Changes to a nanobody designed against a TfoX N-terminal domain protein

The target was a TfoX N-terminal domain-containing protein from Actinomycetes, possibly a single domain of it. Its site comprised strands and loops bearing methionines, aromatic residues and several arginines.

Target sequence: MTARVAPDPAQAELLDRLRSALEDRHPREVRMFGGISFMIDGRMIAAARRHGELLLRIDPANSERLLGEPFAQPARMGPSRTMERSWIAVNPEGLTGQRLIEWLAQALSFHAAQASLREQHSPVEQ

Starting nanobody (VHH) sequence: QVQLQESGGGLVQPGGSLRLSCSASGSSLSDADLGWYRQALGKQRELVANIDVDGGIEYIDSVKGRFTISRDNAKNMVYLQMNSLKPEDTAVYFCNARIAPNGDPNNVRAYWGQGTQVTVSS

Predicted starting complex, target first:
């Protein structure tokens, strides 16, 4: 039996909040790139990273505005690269109260728009 | 194109040690999740150890305390030190790298080596 390594306390707290917030979407949880990623329709919406950092995918047209929010920054992948423009990381201080839900709304709205475009313009395969 | 090549497998007695190495060409591993998987005869391939881009490490319970995964990004290498080997560890061991080109985790590519046989027998 494969055992999963337990997340640190802040990561575990964010995981619980994400599970509650995304319950109706029935996401699949996948460990990758230092976090636990929430996959909807085969695509990553958000991840709980170590130390409670939220990674999420947003509409890149909103990237400059959203990066102006407190505790938000361009997401990094590993020690050497910044992720592409649609990825934002938010520190735990920026996720108190309703702030987590507000951030997730950005990600879910973009996801829904992208899903509609793929359905209309390309084969569903992959 | 990324290519992975394992080395260091072989025949060893119970209680013995082996060190597996995996080298990569065609891309830097510094931004990859790296892992070792194994497949015993008649079984499905299973995770053994993973080391992520931030150095976070995961082991399956049956190898904790006996196996150590590590990476050397400068040499483009990942390793698996296997101590206190048991017959149950007998399998083909595969190196794995998962890379998100252009920093897009929705376009992850997985790369596998050809595998190296580890046999633990009296």
């Amino acid at each position: 039996m494969t055992a999963r390594v337990a997340p640190d306390p802040a990561q575990a707290e964010l995981l619980d909040r994400l599970r509650s917030a995304l319950e109706d979407r029935h996401p699949r949880e996948v460990r990758m790139f230092g976090g636990i990623s929430f996959m909807i329709d085969g695509r990553m919406i958000a991840a709980a990273r170590r130390h409670g950092e939220l990674l999420l995918r947003i509409d890149p047209a909103n990237s400059e505005r959203l990066l102006g929010e407190p505790f938000a920054q361009p997401a990094r992948m590993g020690p050497s690269r910044t992720m592409e423009r649609s990825w934002i990381a938010v520190n735990p201080e920026g996720l108190t109260g309703q702030r987590l839900i507000e951030w997730l709304a950005q990600a879910l709205s973009f996801h829904a728009a992208q899903a509609s475009l793929r359905e209309q313009h390309s084969p569903v395969e992959q | 194109q990324v290519q992975l090549q394992e080395s260091g497998g072989g025949l060893v007695q119970p209680g013995g040690s082996l060190r597996l190495s995996c080298s990569a060409s065609g891309s830097s591993l510094s931004d990859a999740d790296l892992g070792w998987y194994r497949q015993a005869l008649g079984k499905q391939r299973e995770l053994v150890a993973n080391i992520d881009v931030d150095g976070g490490i995961e082991y399956i319970d049956s190898v904790k305390g006996r196996f150590t995964i590590s990476r050397d990004n400068a040499k483009n290498m990942v390793y698996l030190q296997m101590n206190s080997l048991k017959p149950e560890d007998t399998a083909v061991y595969f190196c794995n790298a998962r890379i998100a080109p252009n920093g897009d985790p929705n376009n992850v590519r997985a790369y596998w080596g050809q595998g190296t046989q580890v046999t633990v027998s009296s």

All structures and effects on binding were computed by a structure prediction model, not measured. Residues were numbered sequentially along each chain rather than by an antibody scheme. Each mutant was made from, and compared with, the best design so far, and its changes were carried forward only where stated.

1. The binder was changed from G to D at position 103 in CDR3, where glycine had grazed target M77, R81, M83, E84 and W87. The mutant ranked lower. The aspartate formed a salt bridge with target R81, but binder A100 and P105 lost their packing on target M77, as did binder N106 on target M44. These losses probably outweighed the charge pair.

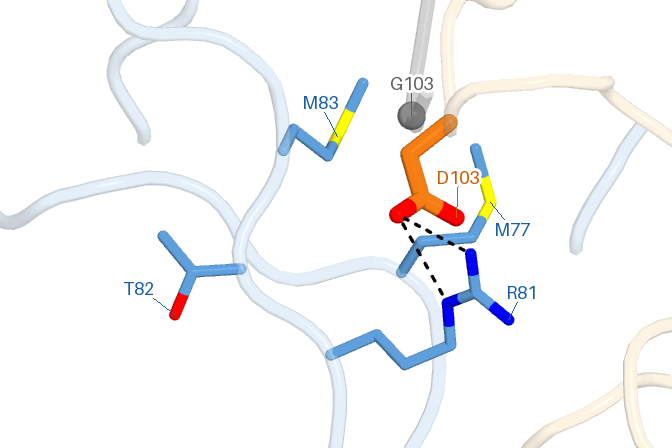
G to D at position 103, with the old side chain gray, the new one orange and target M77, R81, T82 and M83 blue. These views use one predicted model apiece and draw its polar contacts as dashes; the text counts only contacts that most of the models share.

2. This mutant combined G to S at position 56 in CDR2 with I to Q at position 99 in CDR3. The old residues had only brushed target R50 and F33, respectively. Computed binding stayed about level. Both replacements remained peripheral, which may explain the tolerance, although binder D31 lost its hydrogen bond to target S80 and binder E58 its salt bridge with target R31.

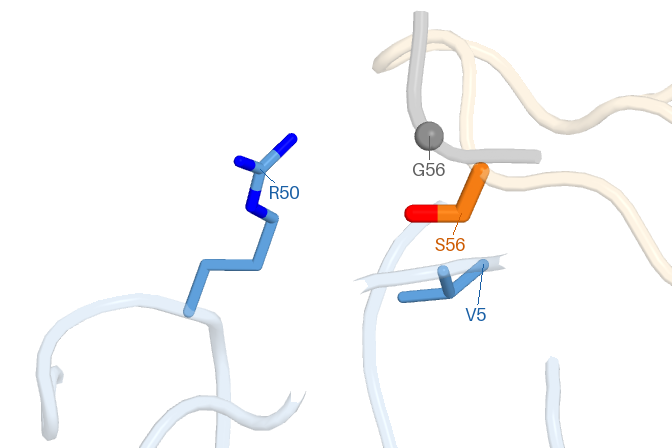
G to S at position 56, shown with target V5 and R50.

3. The change D to W at position 54 replaced a CDR2 residue in marginal contact with target G34, R50 and G78. Predicted affinity increased, and the change was kept. Tryptophan lay against target R76, G78 and P79 and hydrogen-bonded to the target F33 backbone. Covering this loop with a broad ring apparently outweighed a lost salt bridge between binder D52 and target R50.

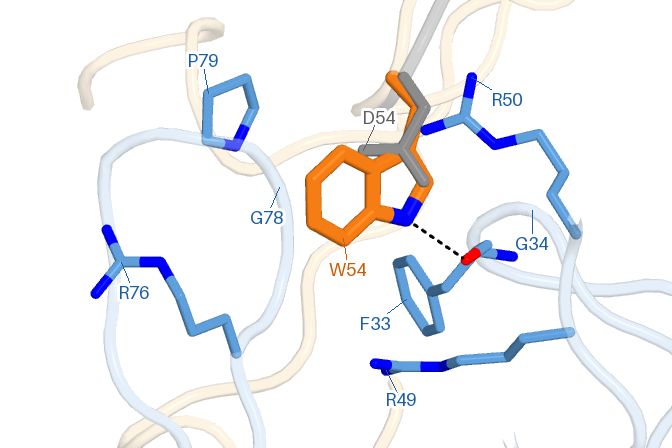
D to W at position 54, with target F33, R50, R76, G78 and P79.

4. In CDR2, V to P at position 53 altered a residue resting on target F33 and G78. The ranking was essentially unchanged. Proline kept the target F33 contact, which may have sufficed, although it left target G78 and binder W54 lost its hydrogen bond.

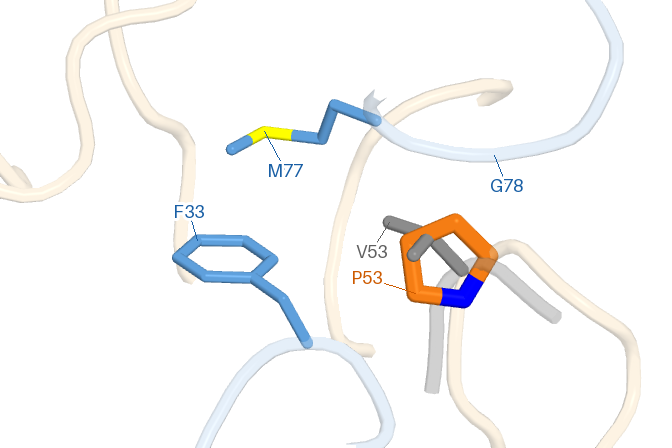
V to P at position 53, with target F33, M77 and G78.

5. CDR3 received D to W at position 104 and N to F at position 106. The aspartate had scarcely reached target W87, whereas the asparagine had packed against target R43 and M44 and hydrogen-bonded to the latter's backbone. Computed binding went down sharply. In the new pose, tryptophan contacted target M32, F33, S37, M44 and M77, and phenylalanine met target R57. Losing the backbone hydrogen bond was a plausible cause, but neither change was isolated.

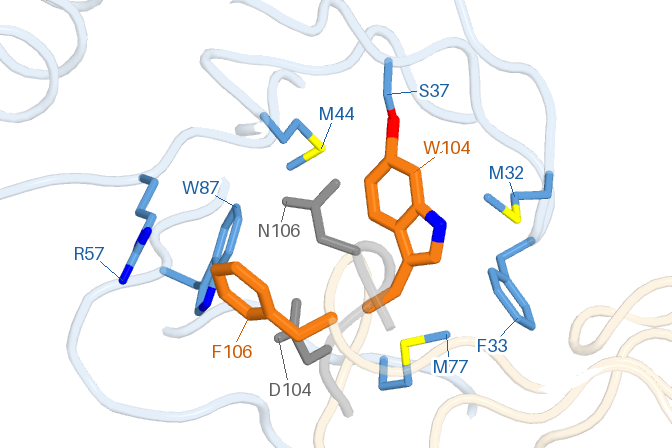
D to W at position 104 and N to F at position 106, with the old binder overlaid on the new pose beside target F33, M44, R57 and M77.

6. The change N to G at position 102 removed a CDR3 side chain that skimmed target R81 and E84. Predicted affinity held steady. Glycine made similarly faint contact, suggesting that the amide had contributed little.

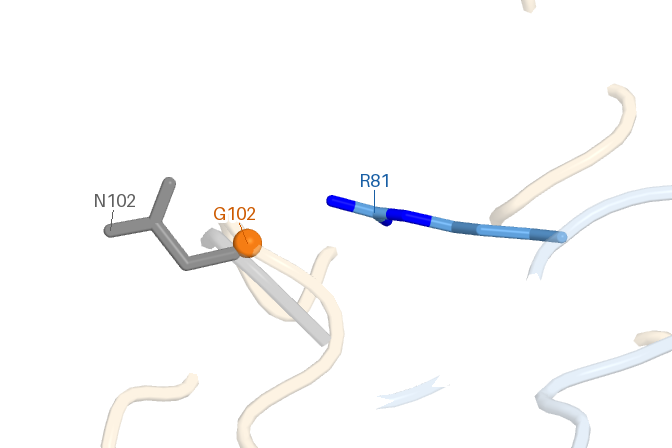
N to G at position 102, beside target R81.

7. This mutant paired Y to F at position 59 in CDR2 with A to F at position 100 in CDR3. The tyrosine had grazed target T2, and the alanine had sat against target F33 and M77. The pair ranked lower. Binder F59 stayed peripheral, while binder F100 added packing on target M83 and a backbone hydrogen bond to target R81. Binder P105 lost its packing on target M77, possibly through crowding, but the contacts did not clearly explain the decline or assign it to either change.

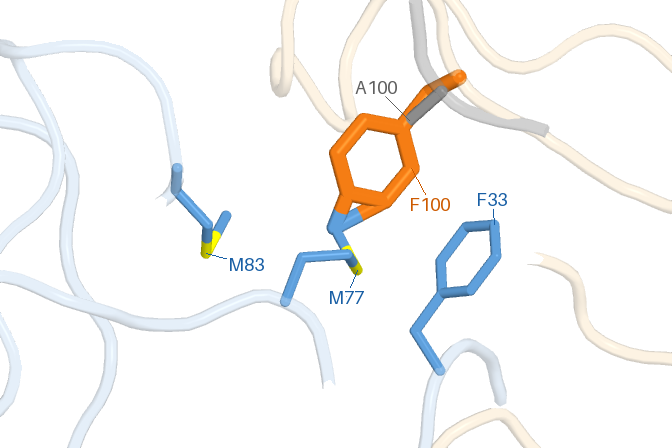
A to F at position 100, with target F33, M77 and M83.

8. The change G to D at position 103 recurred with binder W54 present. Here the glycine had shared a backbone-to-backbone hydrogen bond with target E84. Computed binding went down. Aspartate paired with target R81 and packed against target M77 and M83, but the backbone bond disappeared. Binder A100 and N106 again lost their packing on target M77 and M44, respectively, suggesting that the loop accommodated aspartate at its neighbours' expense.

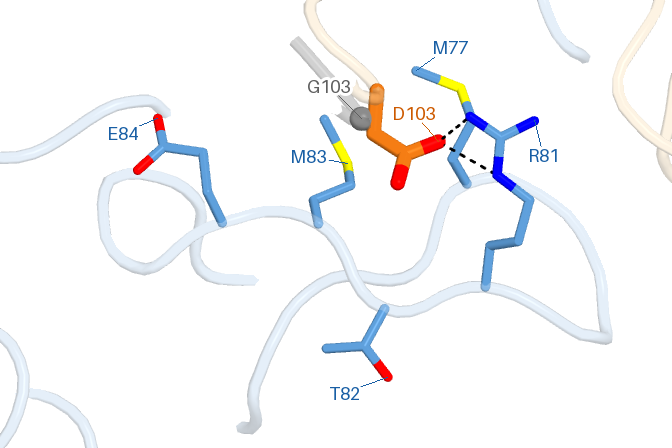
G to D at position 103, with target M77, R81, M83 and E84.

9. The change N to D at position 106 put a charge where asparagine had contacted target R43 and M44 and bonded to the latter's backbone. This mutant ranked about the same. Aspartate preserved the hydrogen bond and formed salt bridges with target R43 and R57. The cost of desolvating the charge, together with lost packing on target M44, may have cancelled the gain.

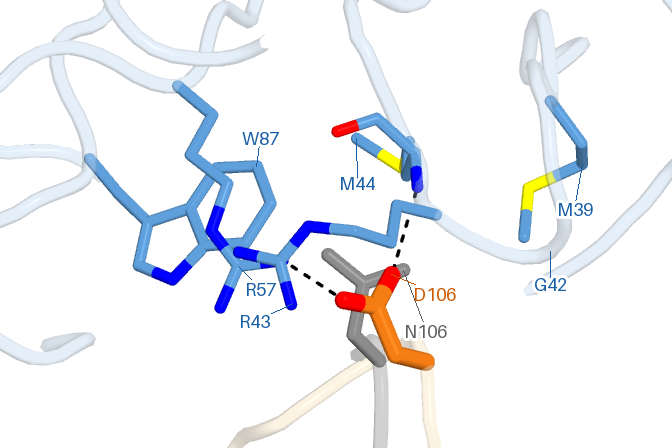
N to D at position 106, with target R43, M44 and R57.

10. In CDR2, E to W at position 58 replaced a residue lying against target R4. There was no appreciable shift in predicted affinity. Tryptophan rested on target R31 instead, and binder V53 reached target M77. Trading one arginine contact for another probably offered little net benefit.

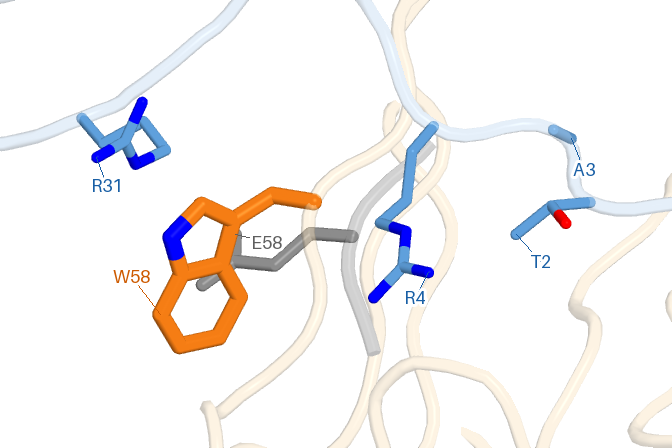
E to W at position 58, with target T2, A3, R4 and R31.

11. This mutant carried D to Y at position 33 in CDR1 and P to L at position 105 in CDR3. The aspartate had packed against target F33 and hydrogen-bonded to its backbone; the proline had sat among target M44, M77, M83 and W87. Predicted affinity decreased greatly. The binder could not be placed reliably, so no new contacts could be read and neither change could be singled out.

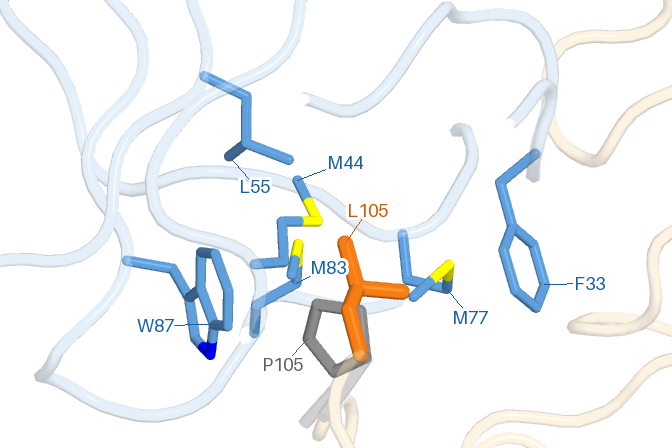
P to L at position 105, with target M44, M77, M83 and W87.

12. The single change D to S at position 33 shortened the side chain that lay against target F33 and bonded to its backbone. The mutant ranked far lower. Serine kept the packing but lost the hydrogen bond, suggesting that the carboxylate provided an anchor that a shorter, neutral group could not.

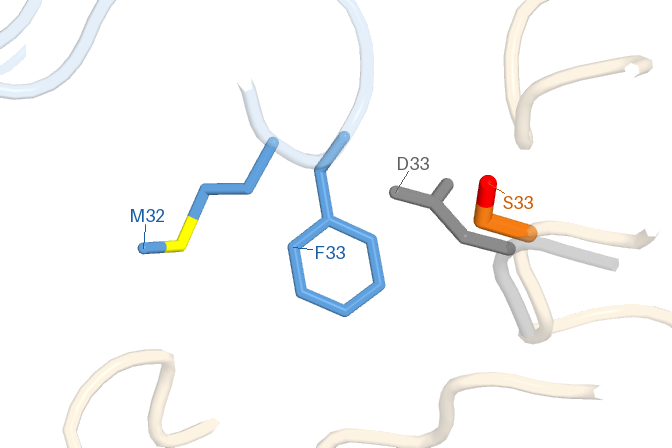
D to S at position 33, with target M32 and F33.

13. CDR3 received P to Y at position 105 and N to D at position 106. The proline had contacted target M44, M77, M83 and W87, and the asparagine target R43 and M44. Computed binding went up, and both changes were retained. Tyrosine kept the proline's partners, reached target M32, F33 and L55, and hydrogen-bonded to target R49. Aspartate held the target M44 backbone and paired with target R57, while binder A100 left target M77. Because the aspartate alone had been neutral in mutant 9, fuller hydrophobic packing by tyrosine was the likely source of the gain.

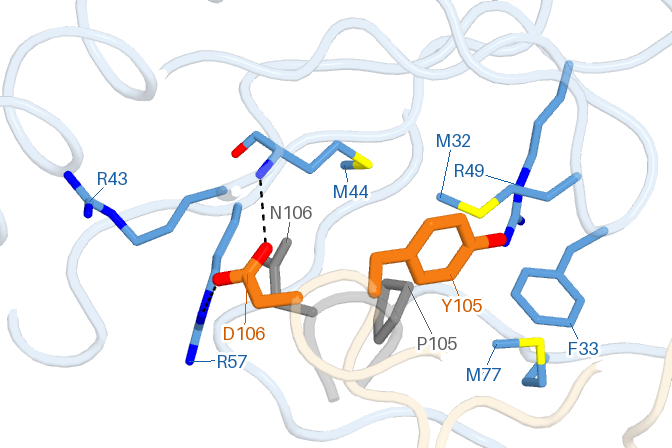
P to Y at position 105 and N to D at position 106, with target M32, F33, R43, M44, R49, R57 and M77.

14. The change G to D at position 103 was made alongside binder Y105 and D106, where glycine had lightly touched target M77, R81, M83 and W87. The mutant ranked higher and became the best design so far. Aspartate formed a salt bridge with target R81, packed against target M83 and W87, and hydrogen-bonded to the target E84 backbone despite their like charges. Its own backbone bonded to target W87. The packing lost in both mutants 1 and 8 was already absent, so the altered loop may have accepted aspartate at less cost.

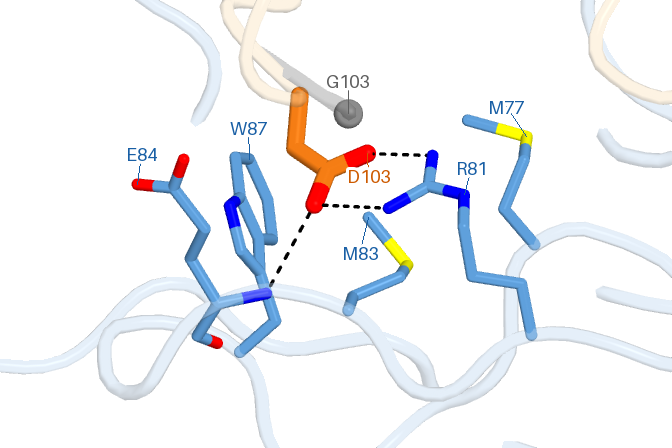
G to D at position 103, with target M77, R81, M83, E84 and W87.

15. The change D to Y at position 106 replaced a carboxylate that paired with target R43 and R57 and bonded to the target M44 backbone. A large decrease in predicted affinity followed. Tyrosine retained only the packing against target R43, which presumably could not make up for the lost polar interactions.

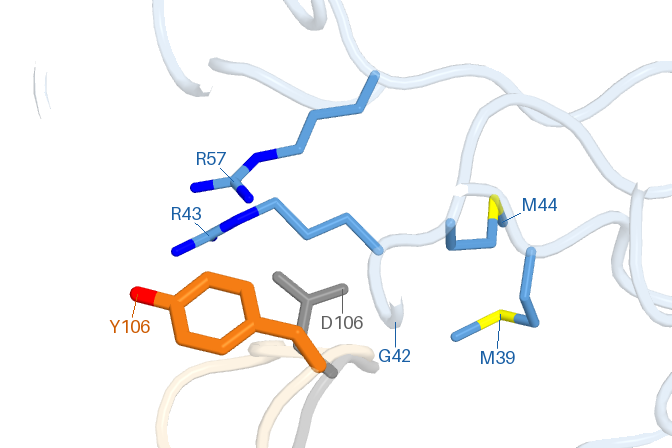
D to Y at position 106, with target R43, M44 and R57.

The best design overall was mutant 14, which carried D to W at position 54, G to D at position 103, P to Y at position 105 and N to D at position 106. It ranked far higher than the starting nanobody, and its interface was predicted with confidence.

Final sequence: QVQLQESGGGLVQPGGSLRLSCSASGSSLSDADLGWYRQALGKQRELVANIDVWGGIEYIDSVKGRFTISRDNAKNMVYLQMNSLKPEDTAVYFCNARIAPNDDYDNVRAYWGQGTQVTVSS

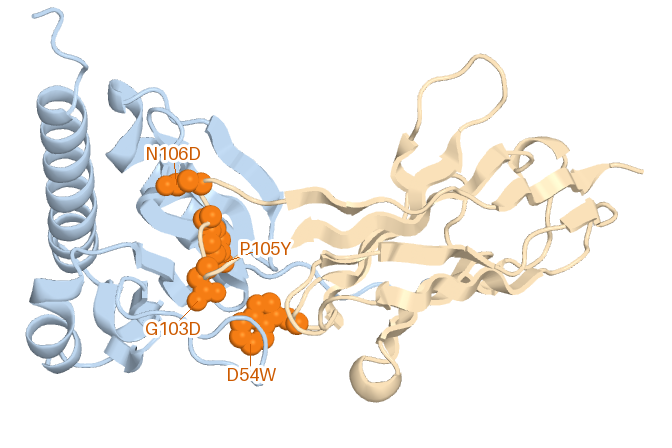
The final complex, with the target pale blue, the binder pale orange and side chains differing from the start as orange spheres.

The predictions favored aromatic binder residues at two places: tryptophan at 54 against the target loop from R76 to P79, and tyrosine at 105 among the target's methionines, F33 and W87. They also favored compact hydrogen-bonding partners for the target backbone: aspartate at binder position 33, and aspartate or asparagine at 106. Aspartate at 103, facing target R81, helped only once binder Y105 and D106 were present. Binder positions 53, 56, 58, 99 and 102 tolerated the changes tried without benefit. The predictions argued against replacing binder D33 or putting a ring at 106 and, less certainly because those changes came in pairs, against rings at 100 or 104.